Side-chain substitutions in a minibinder against a PIN domain-containing protein

The site on this PIN domain-containing protein from Pseudomonadota mixes nonpolar side chains with charged residues and exposed backbone. A binder must fit that surface while compensating any polar groups from which it strips water. Here a 63-residue minibinder approaches it with two helices and an N-terminal loop. All structures and binding outcomes described are computed, and none is measured.

Target sequence: MLAVDTNVVVRIVANDDPEQSPRAVALFERERIFLTKTVLLETEWVLRFSYKLSRETVVCALRKVIGLQQVEVETIGVVAKALDWHEQGMDFADALHLAGSTKAIEFATFDEKLIKLAQRLQAKGIVAV

Starting binder sequence: RKENLLLRQFFRSMYPNLKFIFEQTIAELEKELRDGGDREEVERRIRANKDYFRSFVERWILQ

Predicted complex (target, then binder):
């Protein structure tokens, strides 16, 4: 099993480098791939802001990448939940933090927009700081 | 190694976005050429991108 960095994932999803993308594809064809939450978080940011892809497109791409047969994700249930919330408008970093807070009774934040959205989505007990 | 069906399905489902990214890449290189970039190097990069994209489409999109 091989862990990969964000750039390798981006070469797969964007397929935009004549040299690196074929090498990344070959790696995904022959290896079992491990993705960390932080690599997925950085990948989302790169696709959204460097490649100008819509939120909907990025969620779709990430769901398909983590669903590949050769891919294992650090905490698949947390990531899947975070992608669901991200699709509904939650920032992906916030979604990962909230979904990953499995041992906490509540999640505290200064972000009133996050509180309102999380309450609407029935995501978790959430409180203002 | 043998064809990965899920990876093929992934590329086919992403094709509109892959095509958009390719077209933007070519447009940026063509702008660099108009803006006085290194003509030989920029033209080489345009050819490399077009050749790769054609090969990618033939292998993963068209079968």
């Amino acid at each position: 099993m091989l862990a990969v960095d964000t750039n390798v994932v981006v070469r797969i999803v964007a397929n935009d480098d004549p040299e690196q993308s074929p090498r990344a594809v070959a790696l995904f064809e022959r290896e079992r791939i491990f993705l960390t939450k932080t690599v997925l978080l950085e990948t989302e940011w790169v696709l959204r802001f460097s490649y100008k892809l819509s939120r909907e497109t990025v969620v779709c791409a990430l769901r398909k990448v983590i669903g590949l047969q050769q891919v294992e994700v650090e905490t698949i249930g947390v990531v899947a939940k975070a992608l669901d919330w991200h699709e509904q408008g939650m920032d992906f970093a916030d979604a990962l933090h909230l979904a990953g807070s499995t041992k906490a009774i509540e999640f505290a934040t200064f972000d009133e927009k996050l509180i309102k959205l999380a309450q609407r989505l029935q995501a978790k007990g959430i409180v203002a700081v | 190694r043998k064809e990965n069906l899920l990876l093929r399905q992934f590329f086919r489902s992403m094709y509109p976005n892959l095509k958009f990214i390719f077209e933007q890449t070519i447009a940026e290189l063509e702008k660099e050429l108009r803006d006085g970039g290194d003509r030989e190097e920029v033209e080489r990069r345009i050819r490399a991108n077009k050749d790769y994209f054609r090969s990618f489409v033939e292998r993963w999109i068209l079968q």

Each mutant carries one binder substitution and is compared with the current lead, initially the starting design.

L18N replaces a first-helix leucine that rests against target Ala14. The mutant is a better predicted binder and becomes the current lead. The new amide hydrogen-bonds to the backbone of target Val13 and Ala14, while binder Phe10 and Ile21 gain contact with target Ile12 and Asp16, respectively. Asparagine probably satisfies backbone groups that leucine can only cover.

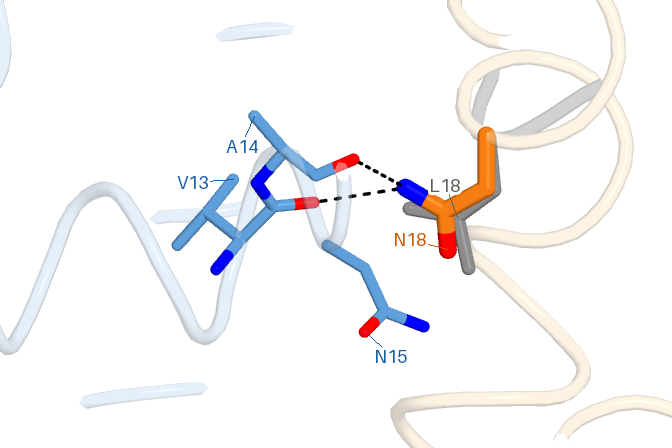
L18N beside target Val13, Ala14 and Asn15, with the old side chain gray, the new one orange and target residues blue. Throughout, dashed lines are the polar contacts of just the one model drawn; the text counts only contacts that most of the models share.

L7V shortens a first-helix leucine that lies against target Leu68. The modelled interaction gets much weaker. Valine only grazes target Gln70, and its branching close to the backbone may suit this part of the helix poorly.

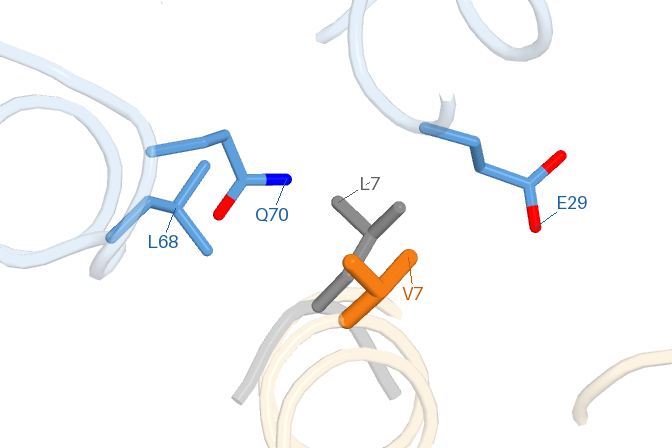
L7V with target Glu29, Leu68 and Gln70.

L7P exchanges the same leucine, the partner of target Leu68, for proline. Predicted binding is essentially unchanged, and leucine stays. Proline scarcely reaches target Leu68 and Gln70, but binder Lys2 gains hydrogen bonds to the backbone of target Leu68 and Val71, and binder Leu5 meets target Lys64. These loop contacts may offset losses here and further along the helix.

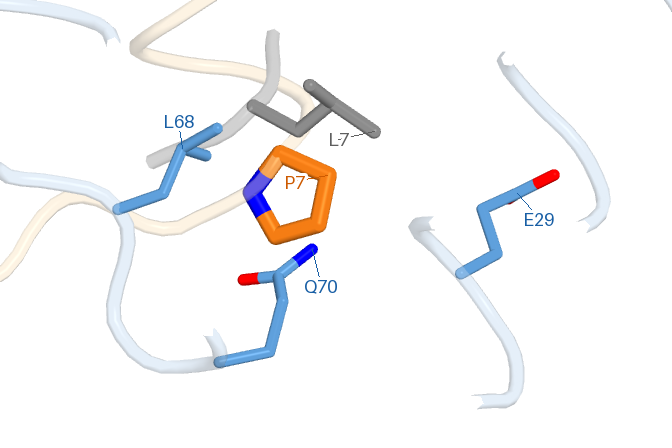
L7P with target Glu29, Leu68 and Gln70.

F10V removes a first-helix ring nestled among target Ile12, Val13, Ala61, Lys64 and Val65. The substitution is computed to be unfavorable. Of those partners valine keeps only Lys64, and binder Ser13 loses its hydrogen bond to that lysine. This largely nonpolar hollow appears to need a larger side chain.

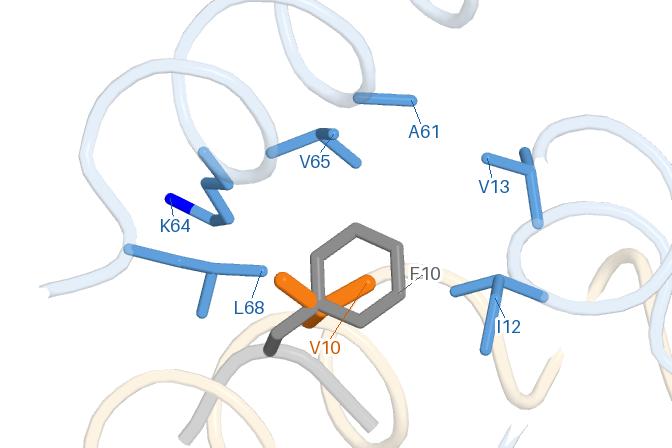
F10V among target Ile12, Val13, Ala61, Lys64, Val65 and Leu68.

N18H puts an imidazole in place of the amide bonded to the backbone of target Val13 and Ala14. The result is a poorer predicted binder. Histidine keeps the bond to target Val13 but merely leans on target Ala14 and Asn15. The rigid ring probably cannot match the hydrogen-bonding geometry of an amide.

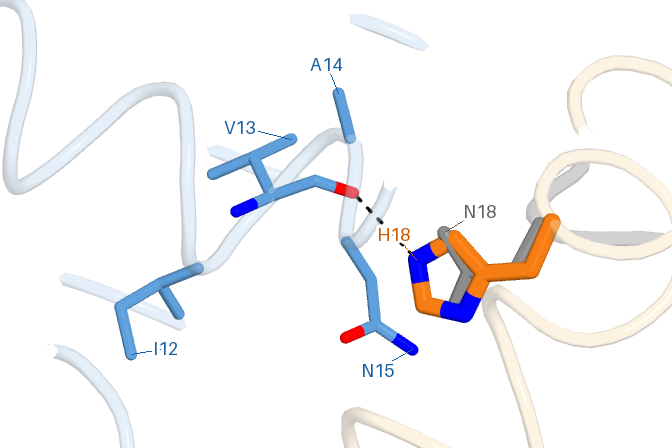
N18H with target Ile12, Val13, Ala14 and Asn15.

F56V changes a second-helix phenylalanine that covers target Asn15. This mutant is a far poorer predicted binder. It cannot be placed reliably on the target, so its contacts are unknown. The ring may support the binder's own fold as well as the interface.

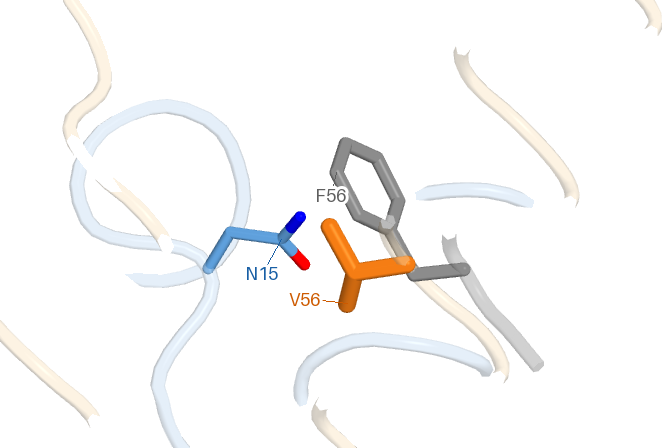
F56V, overlaid on the pose of the current lead, beside target Asn15.

K2L alters a loop lysine that only brushes target Gln69. The substitution is computed to be neutral and is not retained. Leucine makes the same marginal contact, suggesting that neither side chain contributes much in this arrangement of the loop.

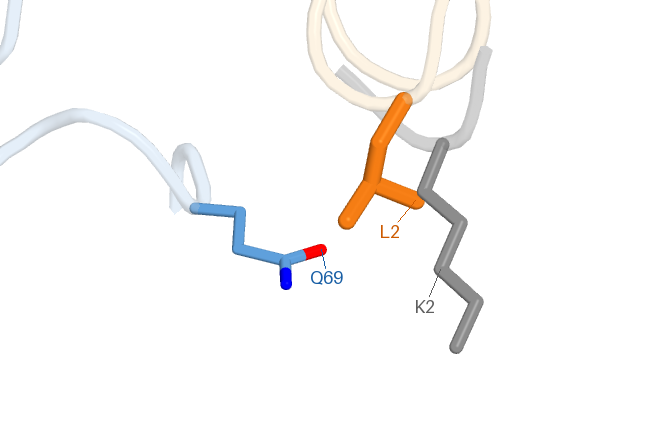
K2L near target Gln69.

W60N replaces the second-helix tryptophan lying across target Val25 and Glu29. The modelled interaction gets weaker. Asparagine finds no lasting partner, and the salt bridge between binder Arg59 and target Glu29 disappears. The indole likely both buries surface and helps hold that ion pair in place.

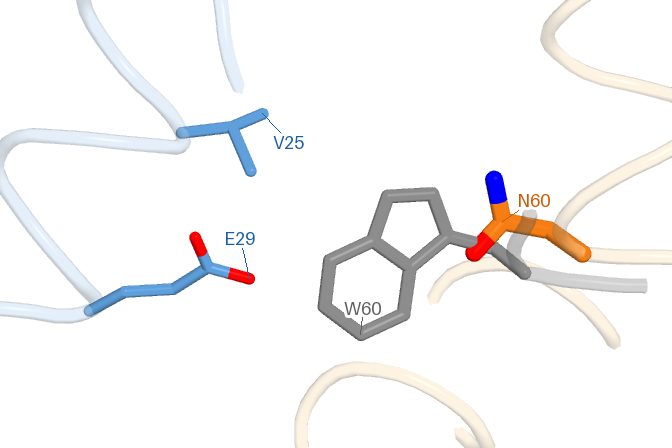
W60N with target Val25 and Glu29.

N17L changes a first-helix asparagine in glancing contact with target Leu53 and Thr57. The substitution is computed to be favorable and joins L18N in the current lead. Leucine settles against both residues, while binder Leu7 reaches target Glu29 and binder Phe10 trades target Val13 for Leu68. A hydrocarbon side chain plausibly suits the target's leucine and threonine methyl group better than an amide does. Adjacent binder positions can thus prefer opposite chemistry, depending on whether they face side chains or backbone.

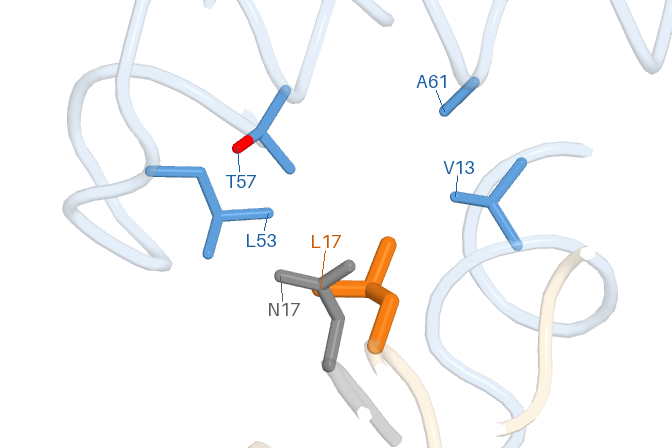
N17L with target Val13, Leu53, Thr57 and Ala61.

I21F enlarges a first-helix residue that touches target Ala14, Asp16 and Tyr51. The mutant is a poorer predicted binder. The ring exchanges target Asp16 for Leu53, while binder Leu17 loses target Thr57 and binder Met14 loses target Lys64. The added bulk may displace neighbors that already fit.

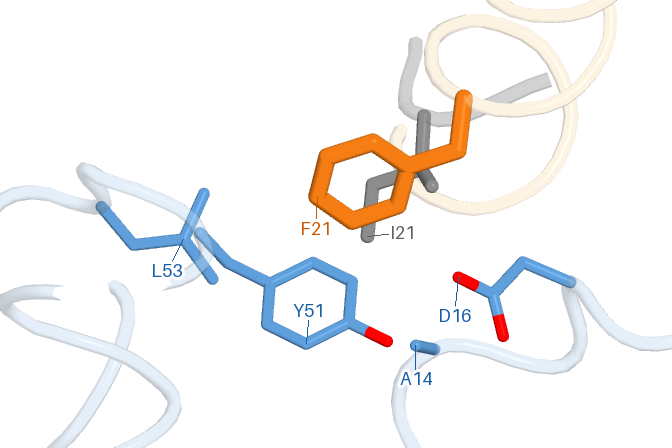
I21F with target Ala14, Asp16, Tyr51 and Leu53.

E28R reverses the charge of a first-helix residue with no persistent target contact. The modelled interaction stays about as strong, and glutamate is kept. Arginine also finds no partner, presumably because the position lies outside the interface.

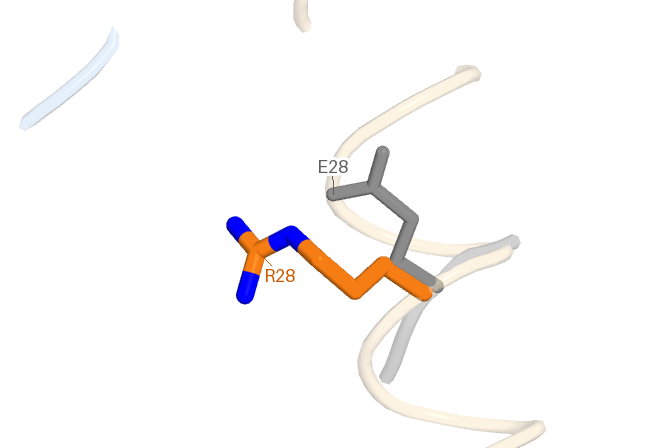
E28R, with no target residue near enough to be shown.

L17R places a charge where leucine meets target Leu53 and Thr57. The substitution is computed to be strongly unfavorable. Arginine touches and hydrogen-bonds to target Thr57 but leaves target Leu53. That bond probably cannot repay the lost nonpolar contact and the cost of partly desolvating a charge.

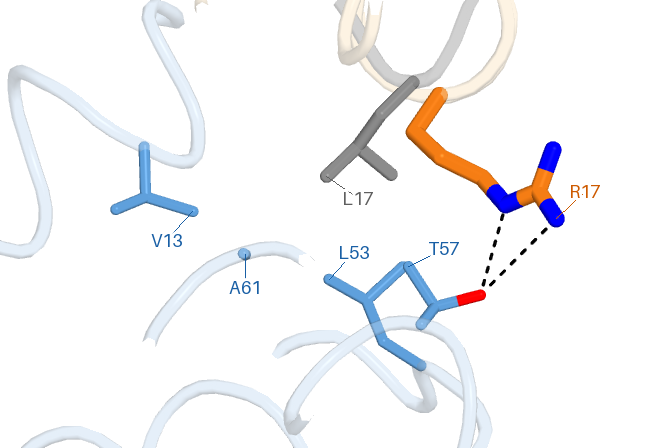
L17R with target Val13, Leu53, Thr57 and Ala61.

L7F introduces a ring where leucine now contacts target Glu29 and Leu68. The mutant is a comparable predicted binder and is not carried forward. Phenylalanine keeps both partners and adds target Val25 and Phe28. The contacts do not explain why this wider footprint brings no benefit.

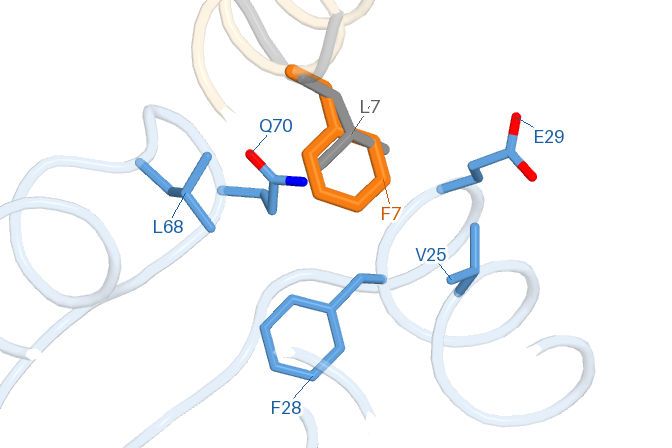
L7F with target Val25, Phe28, Glu29, Leu68 and Gln70.

L6T puts a small polar residue in place of a loop leucine resting on target Gln69. The modelled interaction gets stronger, making this mutant the current lead. Threonine only skims target Leu68 and Gln69, but binder Lys2 now hydrogen-bonds to the backbone of target Ile66 and Leu68 and lies against target Ile76. Some first-helix contacts lapse, including that of binder Phe10 with target Ile12. The benefit is probably indirect, arising from a repositioned loop.

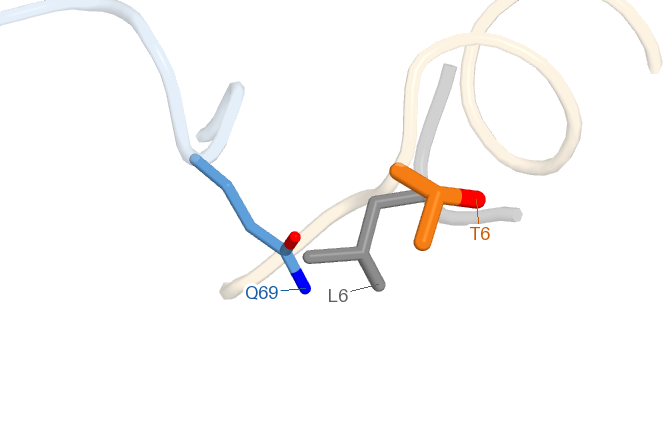
L6T near target Gln69.

R44H changes a second-helix arginine that has no stable contact with the target. Predicted binding holds roughly level, so arginine remains. Histidine is equally unengaged, which likely accounts for the tolerance, although binder Lys2 loses contact with target Ile76.

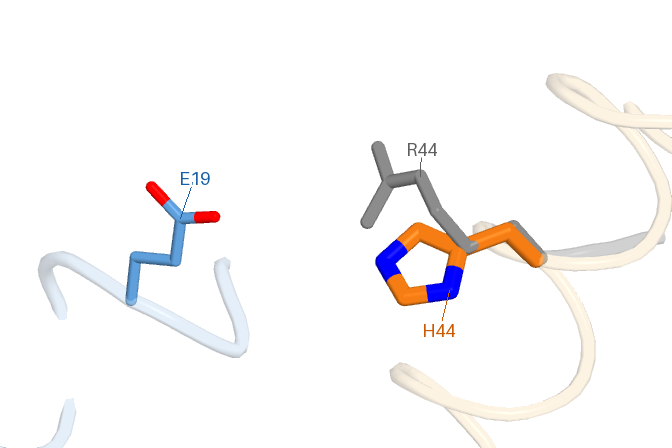
R44H near target Glu19.

N18Q lengthens the side chain that bonds to the backbone of target Val13 and Ala14 and touches target Asn15. The substitution is computed to make little difference, and asparagine is retained. Glutamine hydrogen-bonds instead to target Asn15 and the backbone of target Ile12 and Val13. Either amide seems able to find partners along this stretch.

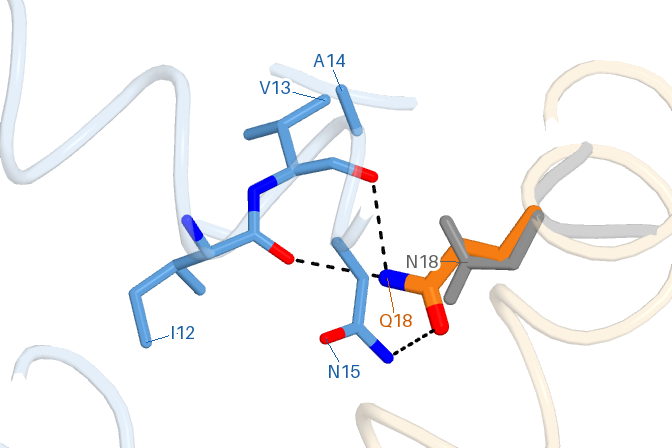
N18Q with target Ile12, Val13, Ala14 and Asn15.

The best design overall is L6T+N17L+L18N, a far better predicted binder than the starting design, with a confidently modelled interface.

Final binder sequence: RKENLTLRQFFRSMYPLNKFIFEQTIAELEKELRDGGDREEVERRIRANKDYFRSFVERWILQ

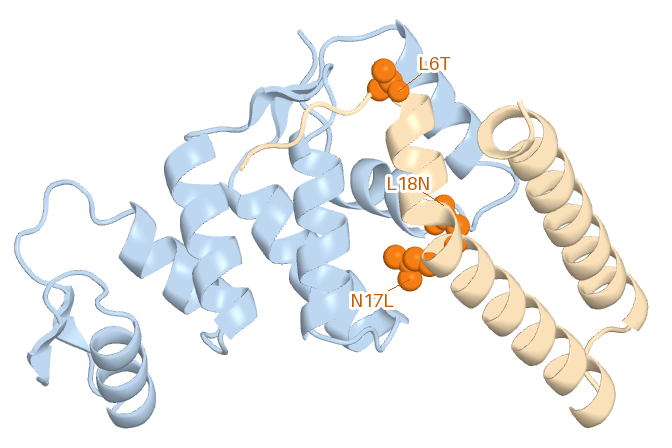
The whole final complex, with the target pale blue, the binder pale orange and the L6T+N17L+L18N side chains as orange spheres.

The predictions favor a first helix that combines nonpolar packing with a polar anchor. Binder Phe10 supplies a large ring against target Lys64, Val65 and Leu68, and binder Leu17 an aliphatic surface against target Leu53 and Thr57. Binder position 18 does best with an amide, asparagine or glutamine, directed at the backbone around target Val13. On the second helix, they favor keeping the aromatic binder residues Phe56 over target Asn15 and Trp60 over target Val25 and Glu29, next to the salt bridge made by binder Arg59. Binder Tyr52 also engages target Asn15, although no mutant tests it. In the binder loop, threonine is preferred to leucine at position 6, apparently because it lets binder Lys2 reach the target backbone.

The same predictions argue against shrinking the binder's aromatic residues at 10, 56 and 60, and against valine at 7, arginine or asparagine at 17, leucine or histidine at 18, and phenylalanine at 21. The substitutions tried away from the interface, at binder positions 28 and 44, offer no predicted gain.